Q: How does an antibody grip a surface where greasy and aromatic side chains lie among lysines, arginines and acids? The target is single-stranded DNA-binding protein from Francisella sp. SYW-9.

Target sequence: MSTLNRLTLIGRLGQDPEVKTTEKGLKIANFSIATNGGSKDNPTTTWHRLTVFDKSAEFVEQYYHKGDLVLVDGELENRAYNDKDGNKKYQLQIKVRRTQPLSSARSTNNSDNIPTMEDLNTVDDIAY

Starting antibody Fv: VH: QVQLLESGAELARPGASVKLSCKASGYSMTFFDMQWVRQRPGQGLEWIGAIPTKNGKTRYSQKFKGKATLTADTSSSTASMQLSSLASEDSAVYYCAREFFFADYWGQGTSVTVSS VL: DIQMTQSPSSLSASLGGKVTITCKANQDIYNGLAWYQHKPGKGPRLLIYYADDLHSGISSRFSGSGSGRDYSFSISNLEPEDAATYYCLQDYSLADTFGGGTKLEIK

A: It has to cover the nonpolar parts without burying charges unpaired. The structures and binding effects here are a model's plausible guesses, not measurements. H: and L: mark the binder's heavy and light chains, numbered sequentially, and unprefixed residues are the target's. Each round edits the baseline, the best design so far.

Q: Would L:p.Asp91Asn with L:p.Asp96Glu be a step backward?

A: Yes, predicted binding worsens greatly. In CDR-L3, L:Asp91 grazes Lys55 and L:Asp96 forms a salt bridge with it. The variant has no reliable pose, but removing one charge and lengthening the other side chain may upset that pairing.

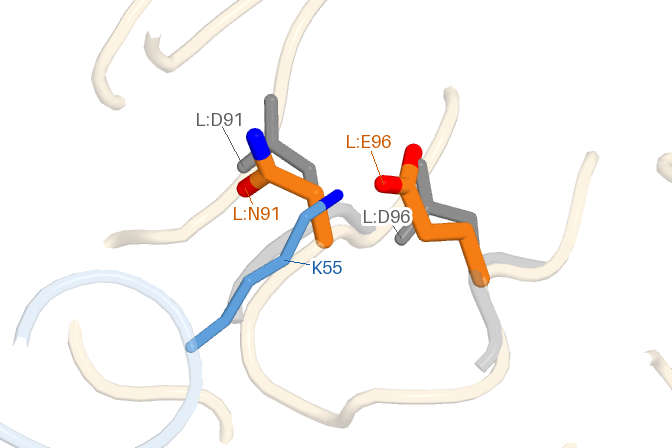
L:p.Asp91Asn and L:p.Asp96Glu overlaid on the baseline pose near Lys55, with old side chains gray, new ones orange and target residues blue. Dashes in these pictures mark polar contacts in a single prediction; a bond that most other predictions lack is treated as absent in the text.

Q: Will the target be bound less tightly after L:p.Tyr49Arg and L:p.Tyr50His?

A: Yes, far less tightly, the model predicts. Framework L:Tyr49 rests against Arg98, and L:Tyr50 of CDR-L2 against Arg97. The new contacts are uncertain, though aromatic rings suit arginine, whereas another positive charge could repel it.

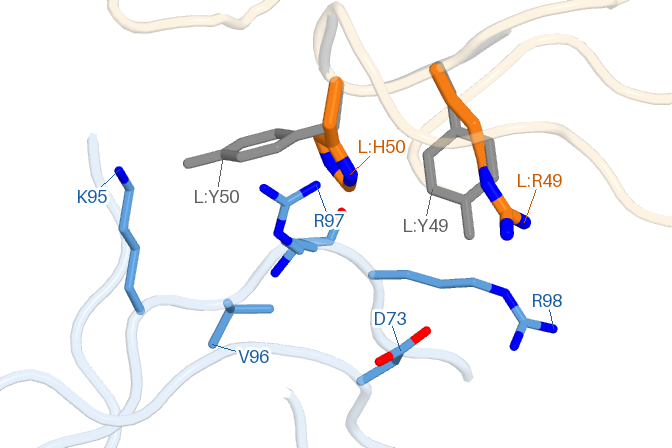
L:p.Tyr49Arg and L:p.Tyr50His overlaid on the baseline pose near Arg97 and Arg98.

Q: Consider H:p.Phe31Met with L:p.Asp91Ile. Does that raise, lower or preserve binding?

A: It lowers predicted binding sharply, leaving no dependable pose. H:Phe31 in CDR-H1 lies against Pro101, and methionine lacks its flat face. Isoleucine also removes an acid near Lys55, so either edit could be responsible.

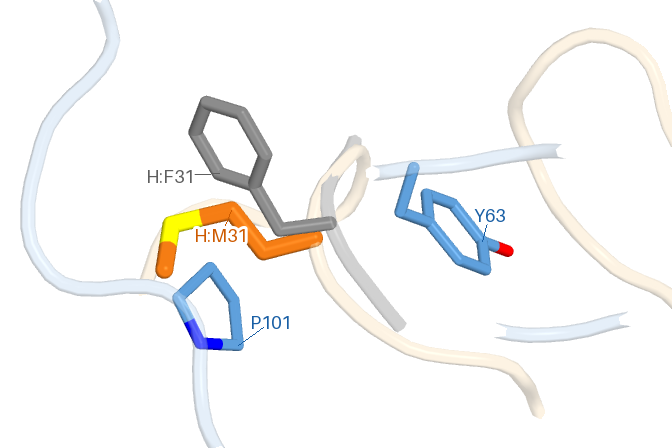
H:p.Phe31Met overlaid on the baseline pose near Tyr63 and Pro101.

Q: True or false: H:p.Phe32Val with H:p.Phe100Trp would favor binding.

A: False; it is predicted to disfavor binding strongly. The backbone of H:Phe32 hydrogen-bonds to Tyr63, while H:Phe100 in CDR-H3 nestles among Phe59, Tyr63, Tyr64, Thr99, Gln100 and Pro101. The variant cannot be placed confidently. Tryptophan may fit that pocket poorly, or valine may shift CDR-H1.

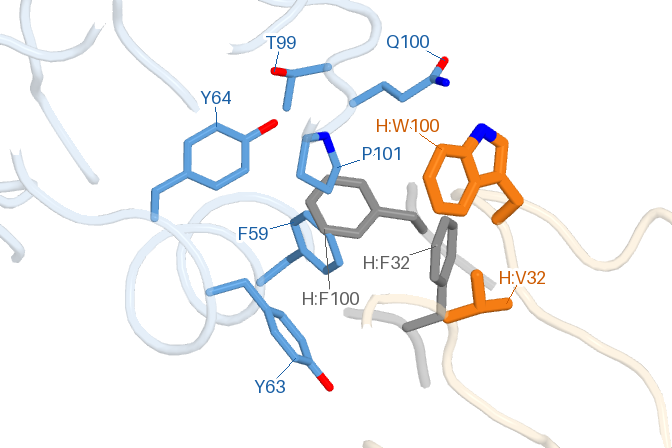
H:p.Phe100Trp and H:p.Phe32Val with Phe59, Tyr63, Tyr64 and Pro101.

Q: Would H:p.Phe31Gly with L:p.Asp91Asn set the binder back?

A: Yes, a long way in the prediction, and the pose becomes uncertain. Glycine has no side chain to cover Pro101 and may loosen the loop, while asparagine again removes a charge near Lys55.

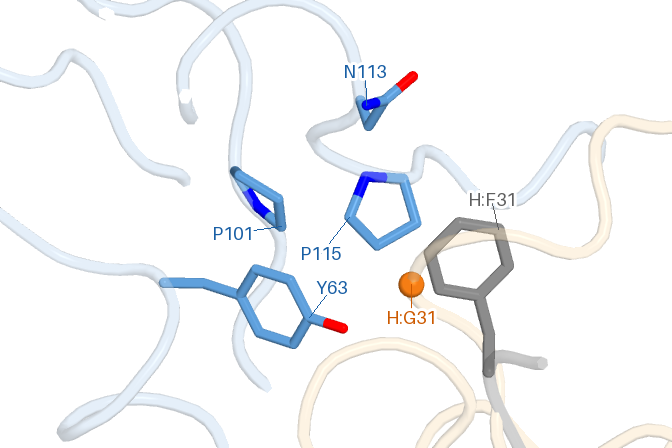
H:p.Phe31Gly with Tyr63 and Pro101.

Q: Will the grip weaken after H:p.Arg59Phe and H:p.Phe100Met?

A: Yes, the computed grip is much weaker. H:Arg59 in CDR-H2 sits close to the like-charged Lys55, so removing its charge looks helpful. No trustworthy pose emerges, however, and flexible methionine may replace the ring of H:Phe100 poorly.

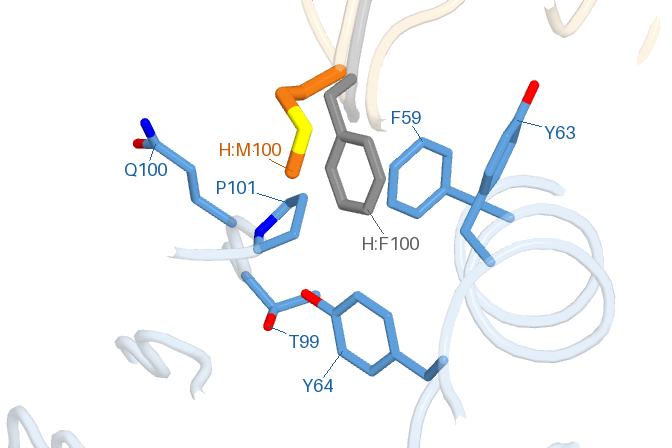
H:p.Phe100Met with Phe59, Tyr63, Tyr64 and Pro101.

Q: Consider H:p.Phe102Ala with L:p.Asp91Gln. Does binding rise, fall or hold?

A: It is expected to fall steeply. Alanine removes the CDR-H3 ring that leans on Arg98, and glutamine neutralizes the acid near Lys55. Without a reliable pose, neither loss can be singled out.

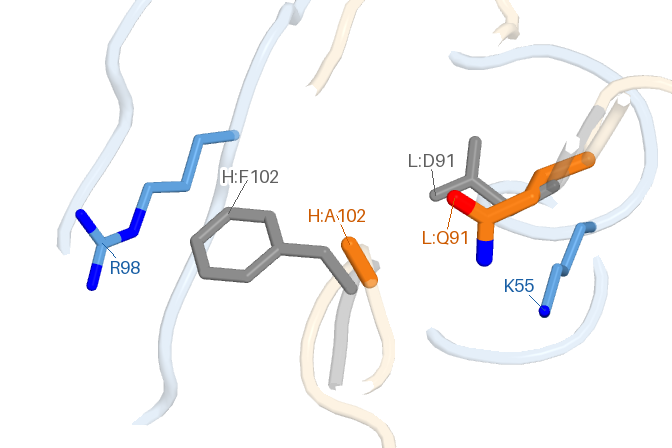
L:p.Asp91Gln and H:p.Phe102Ala with Lys55 and Arg98.

Q: True or false: H:p.Phe100Tyr with L:p.Tyr92Lys would help binding.

A: False; modelled binding suffers badly and the docking is unresolved. Tyrosine adds a hydroxyl that may find no partner in the H:Phe100 pocket. L:Tyr92 lies against Asp54, where lysine could pair with the acid but would also bring positive charge near Lys55.

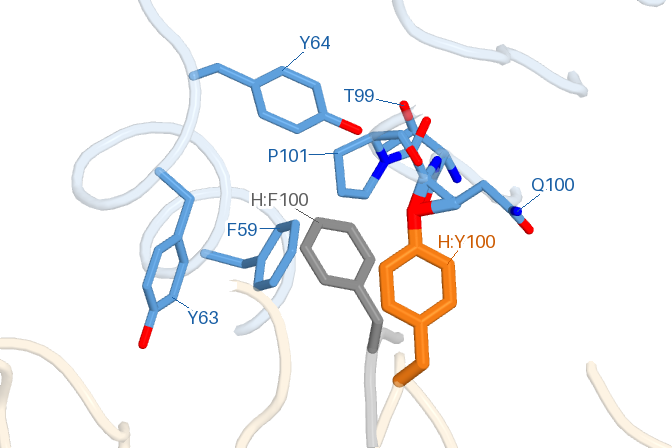
H:p.Phe100Tyr with Phe59, Tyr63, Tyr64 and Pro101.

Q: Would L:p.Asp52Glu with L:p.Leu94Tyr be a step backward?

A: Yes, a large predicted one. L:Asp52 forms a salt bridge with Arg97, and L:Leu94 touches Lys55. Glutamate keeps the charge and tyrosine can lie along a lysine, so the old contacts do not explain why no convincing pose remains.

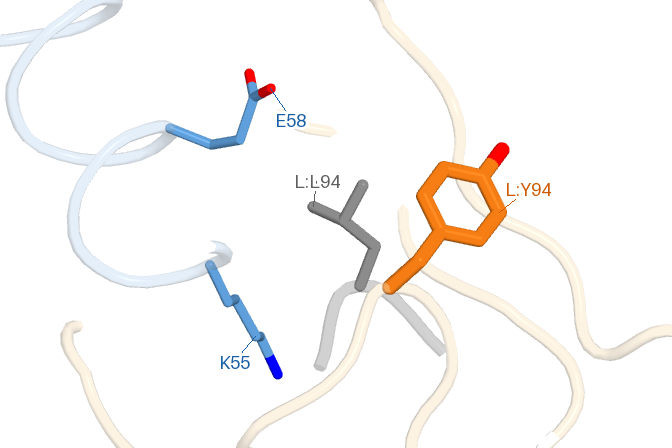
L:p.Leu94Tyr overlaid on the baseline pose near Lys55 and Glu58.

Q: Will the target be held less tightly after H:p.Phe32Met and L:p.Asp96Trp?

A: Yes, much less tightly by prediction, with no settled pose. Methionine could in principle keep the backbone bond to Tyr63, but bulky, neutral tryptophan cannot keep the salt bridge to Lys55.

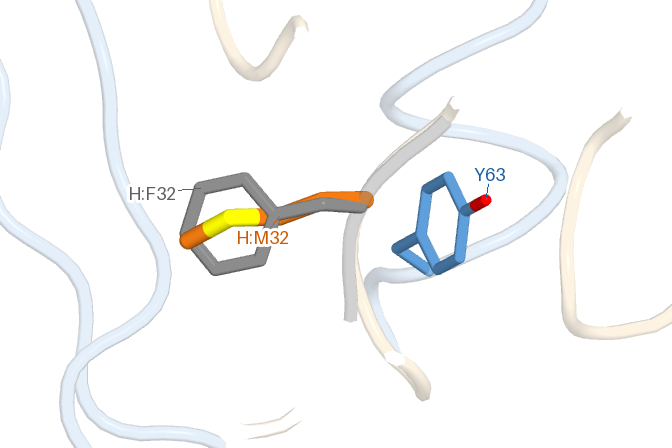
H:p.Phe32Met overlaid on the baseline pose near Tyr63.

Q: Consider L:p.Tyr49Arg with L:p.Asp91Ser. What happens to binding?

A: Predicted binding drops heavily, and the placement is unreliable. Arginine replaces the ring against Arg98, and serine removes an acid near Lys55. Both make the binder more positive opposite basic residues, a plausible cause.

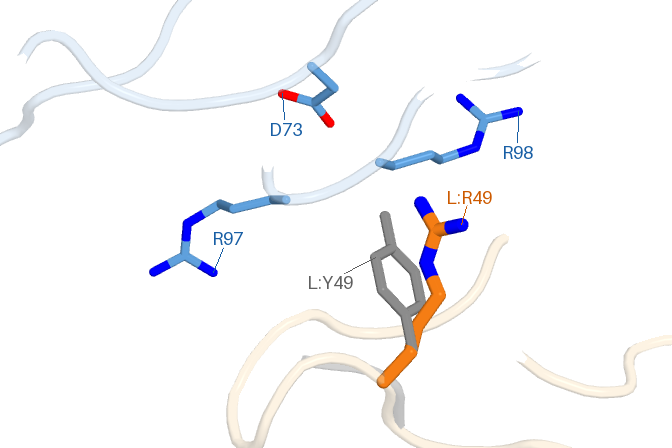
L:p.Tyr49Arg overlaid on the baseline pose near Asp73, Arg97 and Arg98.

Q: True or false: H:p.Lys54Asn with H:p.Arg59Glu would favor binding.

A: False; the model disfavors it strongly and offers no firm pose. H:Lys54 in CDR-H2 lies along Gln62 and Tyr63, which shorter asparagine may not reach. Glutamate at H:59 could attract Lys55 but might repel nearby Glu58.

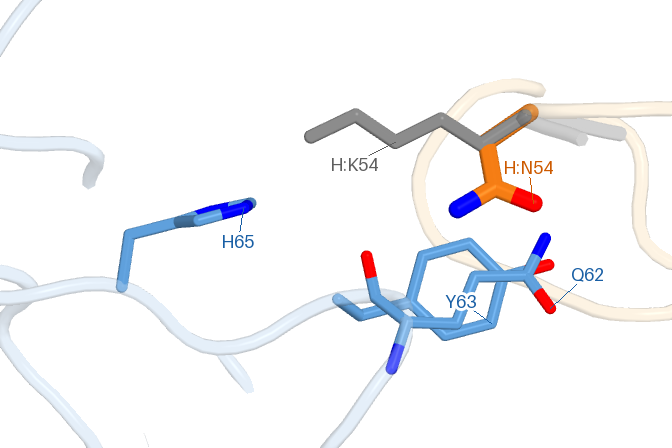
H:p.Lys54Asn overlaid on the baseline pose near Gln62, Tyr63 and His65.

Q: Would H:p.Phe32Glu with L:p.Tyr50Asp cost the binder ground?

A: Yes, a great deal of predicted binding. Glutamate puts a charge beside the backbone bond to Tyr63, and aspartate removes the ring against Arg97. The new contacts are unknown, but L:Asp52 and L:Asp53 already pair with that arginine, so another acid may be surplus.

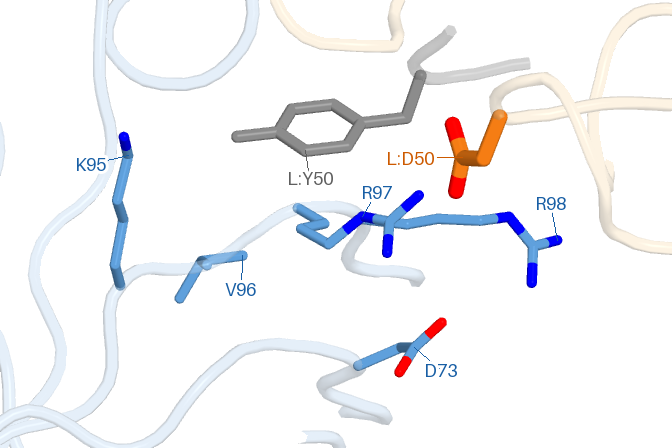
L:p.Tyr50Asp with Asp73, Lys95, Arg97 and Arg98.

Q: Will the target be bound less tightly after H:p.Pro52Phe and L:p.Tyr92Phe?

A: No, more tightly, the model predicts. In CDR-H2, H:Pro52 touches only Gln62, whereas H:Phe52 spreads across Glu58, Phe59, Gln62 and Tyr63. L:Phe92 keeps the contact with Asp54, reaches Leu26 and makes a backbone-to-backbone hydrogen bond with Lys55. Elsewhere, H:Phe32 meets Gln100 and L:Asp91 gains a backbone hydrogen bond to Lys55.

The added ring probably covers more of the target's helix, and dropping the hydroxyl may suit the greasy Leu26. Their shares cannot be separated, and both edits enter the baseline.

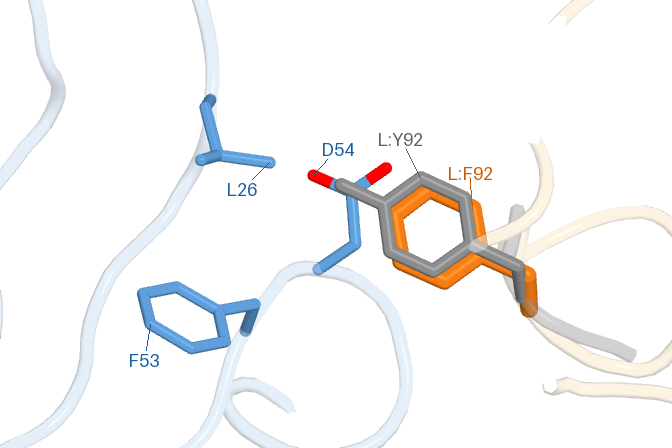
L:p.Tyr92Phe with Leu26, Phe53 and Asp54.

Q: Consider H:p.Arg59His with L:p.Leu94Tyr. Does that raise, lower or preserve binding?

A: It raises predicted binding. H:Arg59 has a like charge next to Lys55, while H:His59 instead rests on Glu58 and hydrogen-bonds to it. L:Leu94 touches Lys55 and Glu58 in the baseline, but L:Tyr94 keeps only Lys55, and the L:Asp91 backbone bond disappears.

Mostly neutral histidine may ease the repulsion while offering a donor that phenylalanine and glutamate lack, though neither edit is isolated. The earlier loss with L:p.Leu94Tyr presumably reflects its partner edit or the older baseline. Both edits carry forward.

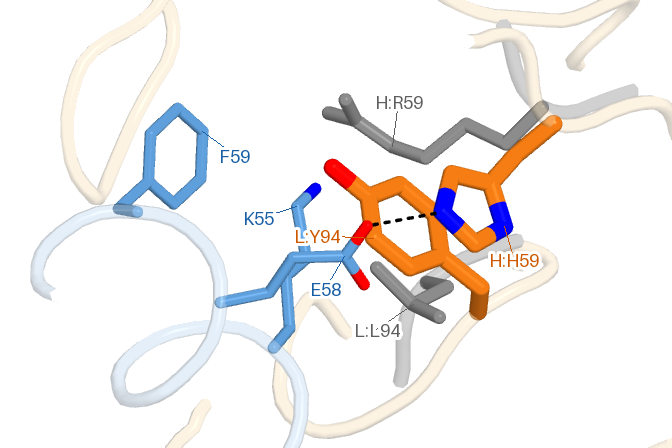
L:p.Leu94Tyr and H:p.Arg59His with Lys55, Glu58 and Phe59.

Q: True or false: H:p.Phe100Ile with L:p.Tyr94Leu would favor binding.

A: False; it is predicted to disfavor binding strongly. Of the whole pocket around H:Phe100, isoleucine touches only Gln100. H:Phe32 and H:Asp33 lose their backbone bonds to Tyr63, and H:Asp33 leaves Phe59. Leucine at L:94 keeps Lys55 and regains Glu58, so the lost ring is the likelier cause, perhaps because it also helps seat CDR-H1.

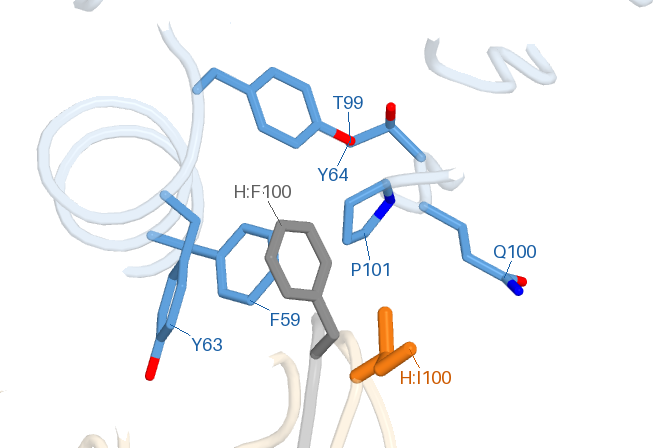
H:p.Phe100Ile with Phe59, Tyr63, Tyr64 and Gln100.

Q: Would H:p.Phe100Leu with L:p.Tyr94Arg be a step backward?

A: Yes, predicted binding is far worse, with no credible pose. Leucine is greasy but may not fill the aromatic pocket as a flat ring does, and arginine puts a positive charge where L:Tyr94 meets Lys55.

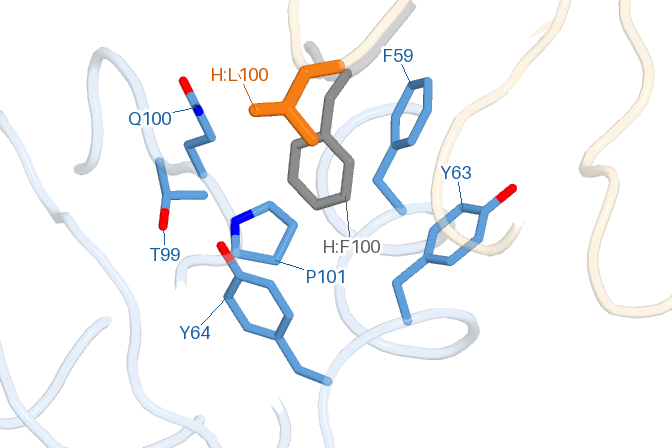
H:p.Phe100Leu overlaid on the baseline pose near Phe59, Tyr63, Tyr64 and Pro101.

Q: Which design comes out best overall?

A: The one carrying H:p.Pro52Phe, H:p.Arg59His, L:p.Tyr92Phe and L:p.Leu94Tyr. It is predicted to bind far better than the start, with a confidently modelled interface.

Its sequence: VH: QVQLLESGAELARPGASVKLSCKASGYSMTFFDMQWVRQRPGQGLEWIGAIFTKNGKTHYSQKFKGKATLTADTSSSTASMQLSSLASEDSAVYYCAREFFFADYWGQGTSVTVSS VL: DIQMTQSPSSLSASLGGKVTITCKANQDIYNGLAWYQHKPGKGPRLLIYYADDLHSGISSRFSGSGSGRDYSFSISNLEPEDAATYYCLQDFSYADTFGGGTKLEIK

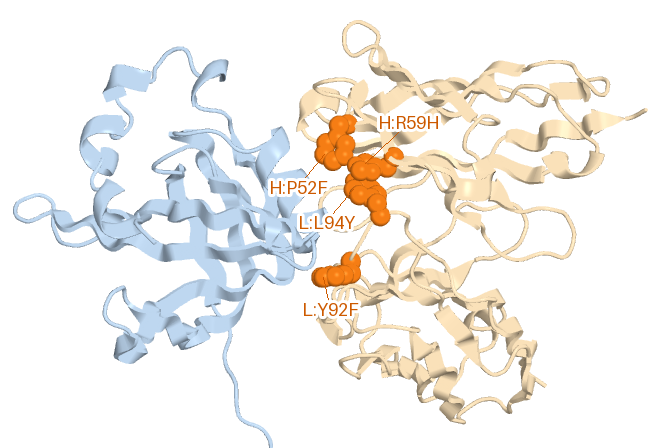
The whole final complex, with the target pale blue, the binder pale orange and side chains that differ from the start as orange spheres.

Q: What does this target want from a binder?

A: The predictions favor an aromatic core with matched charges around it. H:Phe100 fills the pocket by Phe59, Tyr63 and Tyr64, and H:Phe101 covers Val52, Phe59, Val60 and Val96. H:Phe52 lies along the helix, H:Phe31 covers Pro101, and H:Phe32, H:Asp33 and H:Thr53 hydrogen-bond to Tyr63.

Lys55 is met by the acids H:Glu99 and L:Asp96, with L:Phe92 and L:Tyr94 alongside and H:His59 bonding to Glu58. Arg97 and Arg98 take the rings of L:Tyr49, L:Tyr50 and H:Phe102, with L:Asp52 and L:Asp53 pairing with Arg97.

The predictions argue against replacing H:Phe100, even with another aromatic, stripping rings from CDR-H1 or from beside the arginines, removing the acids at L:91 and L:96, and adding positive charge opposite basic residues. Since every edit comes paired with another, these are patterns rather than verdicts on single residues.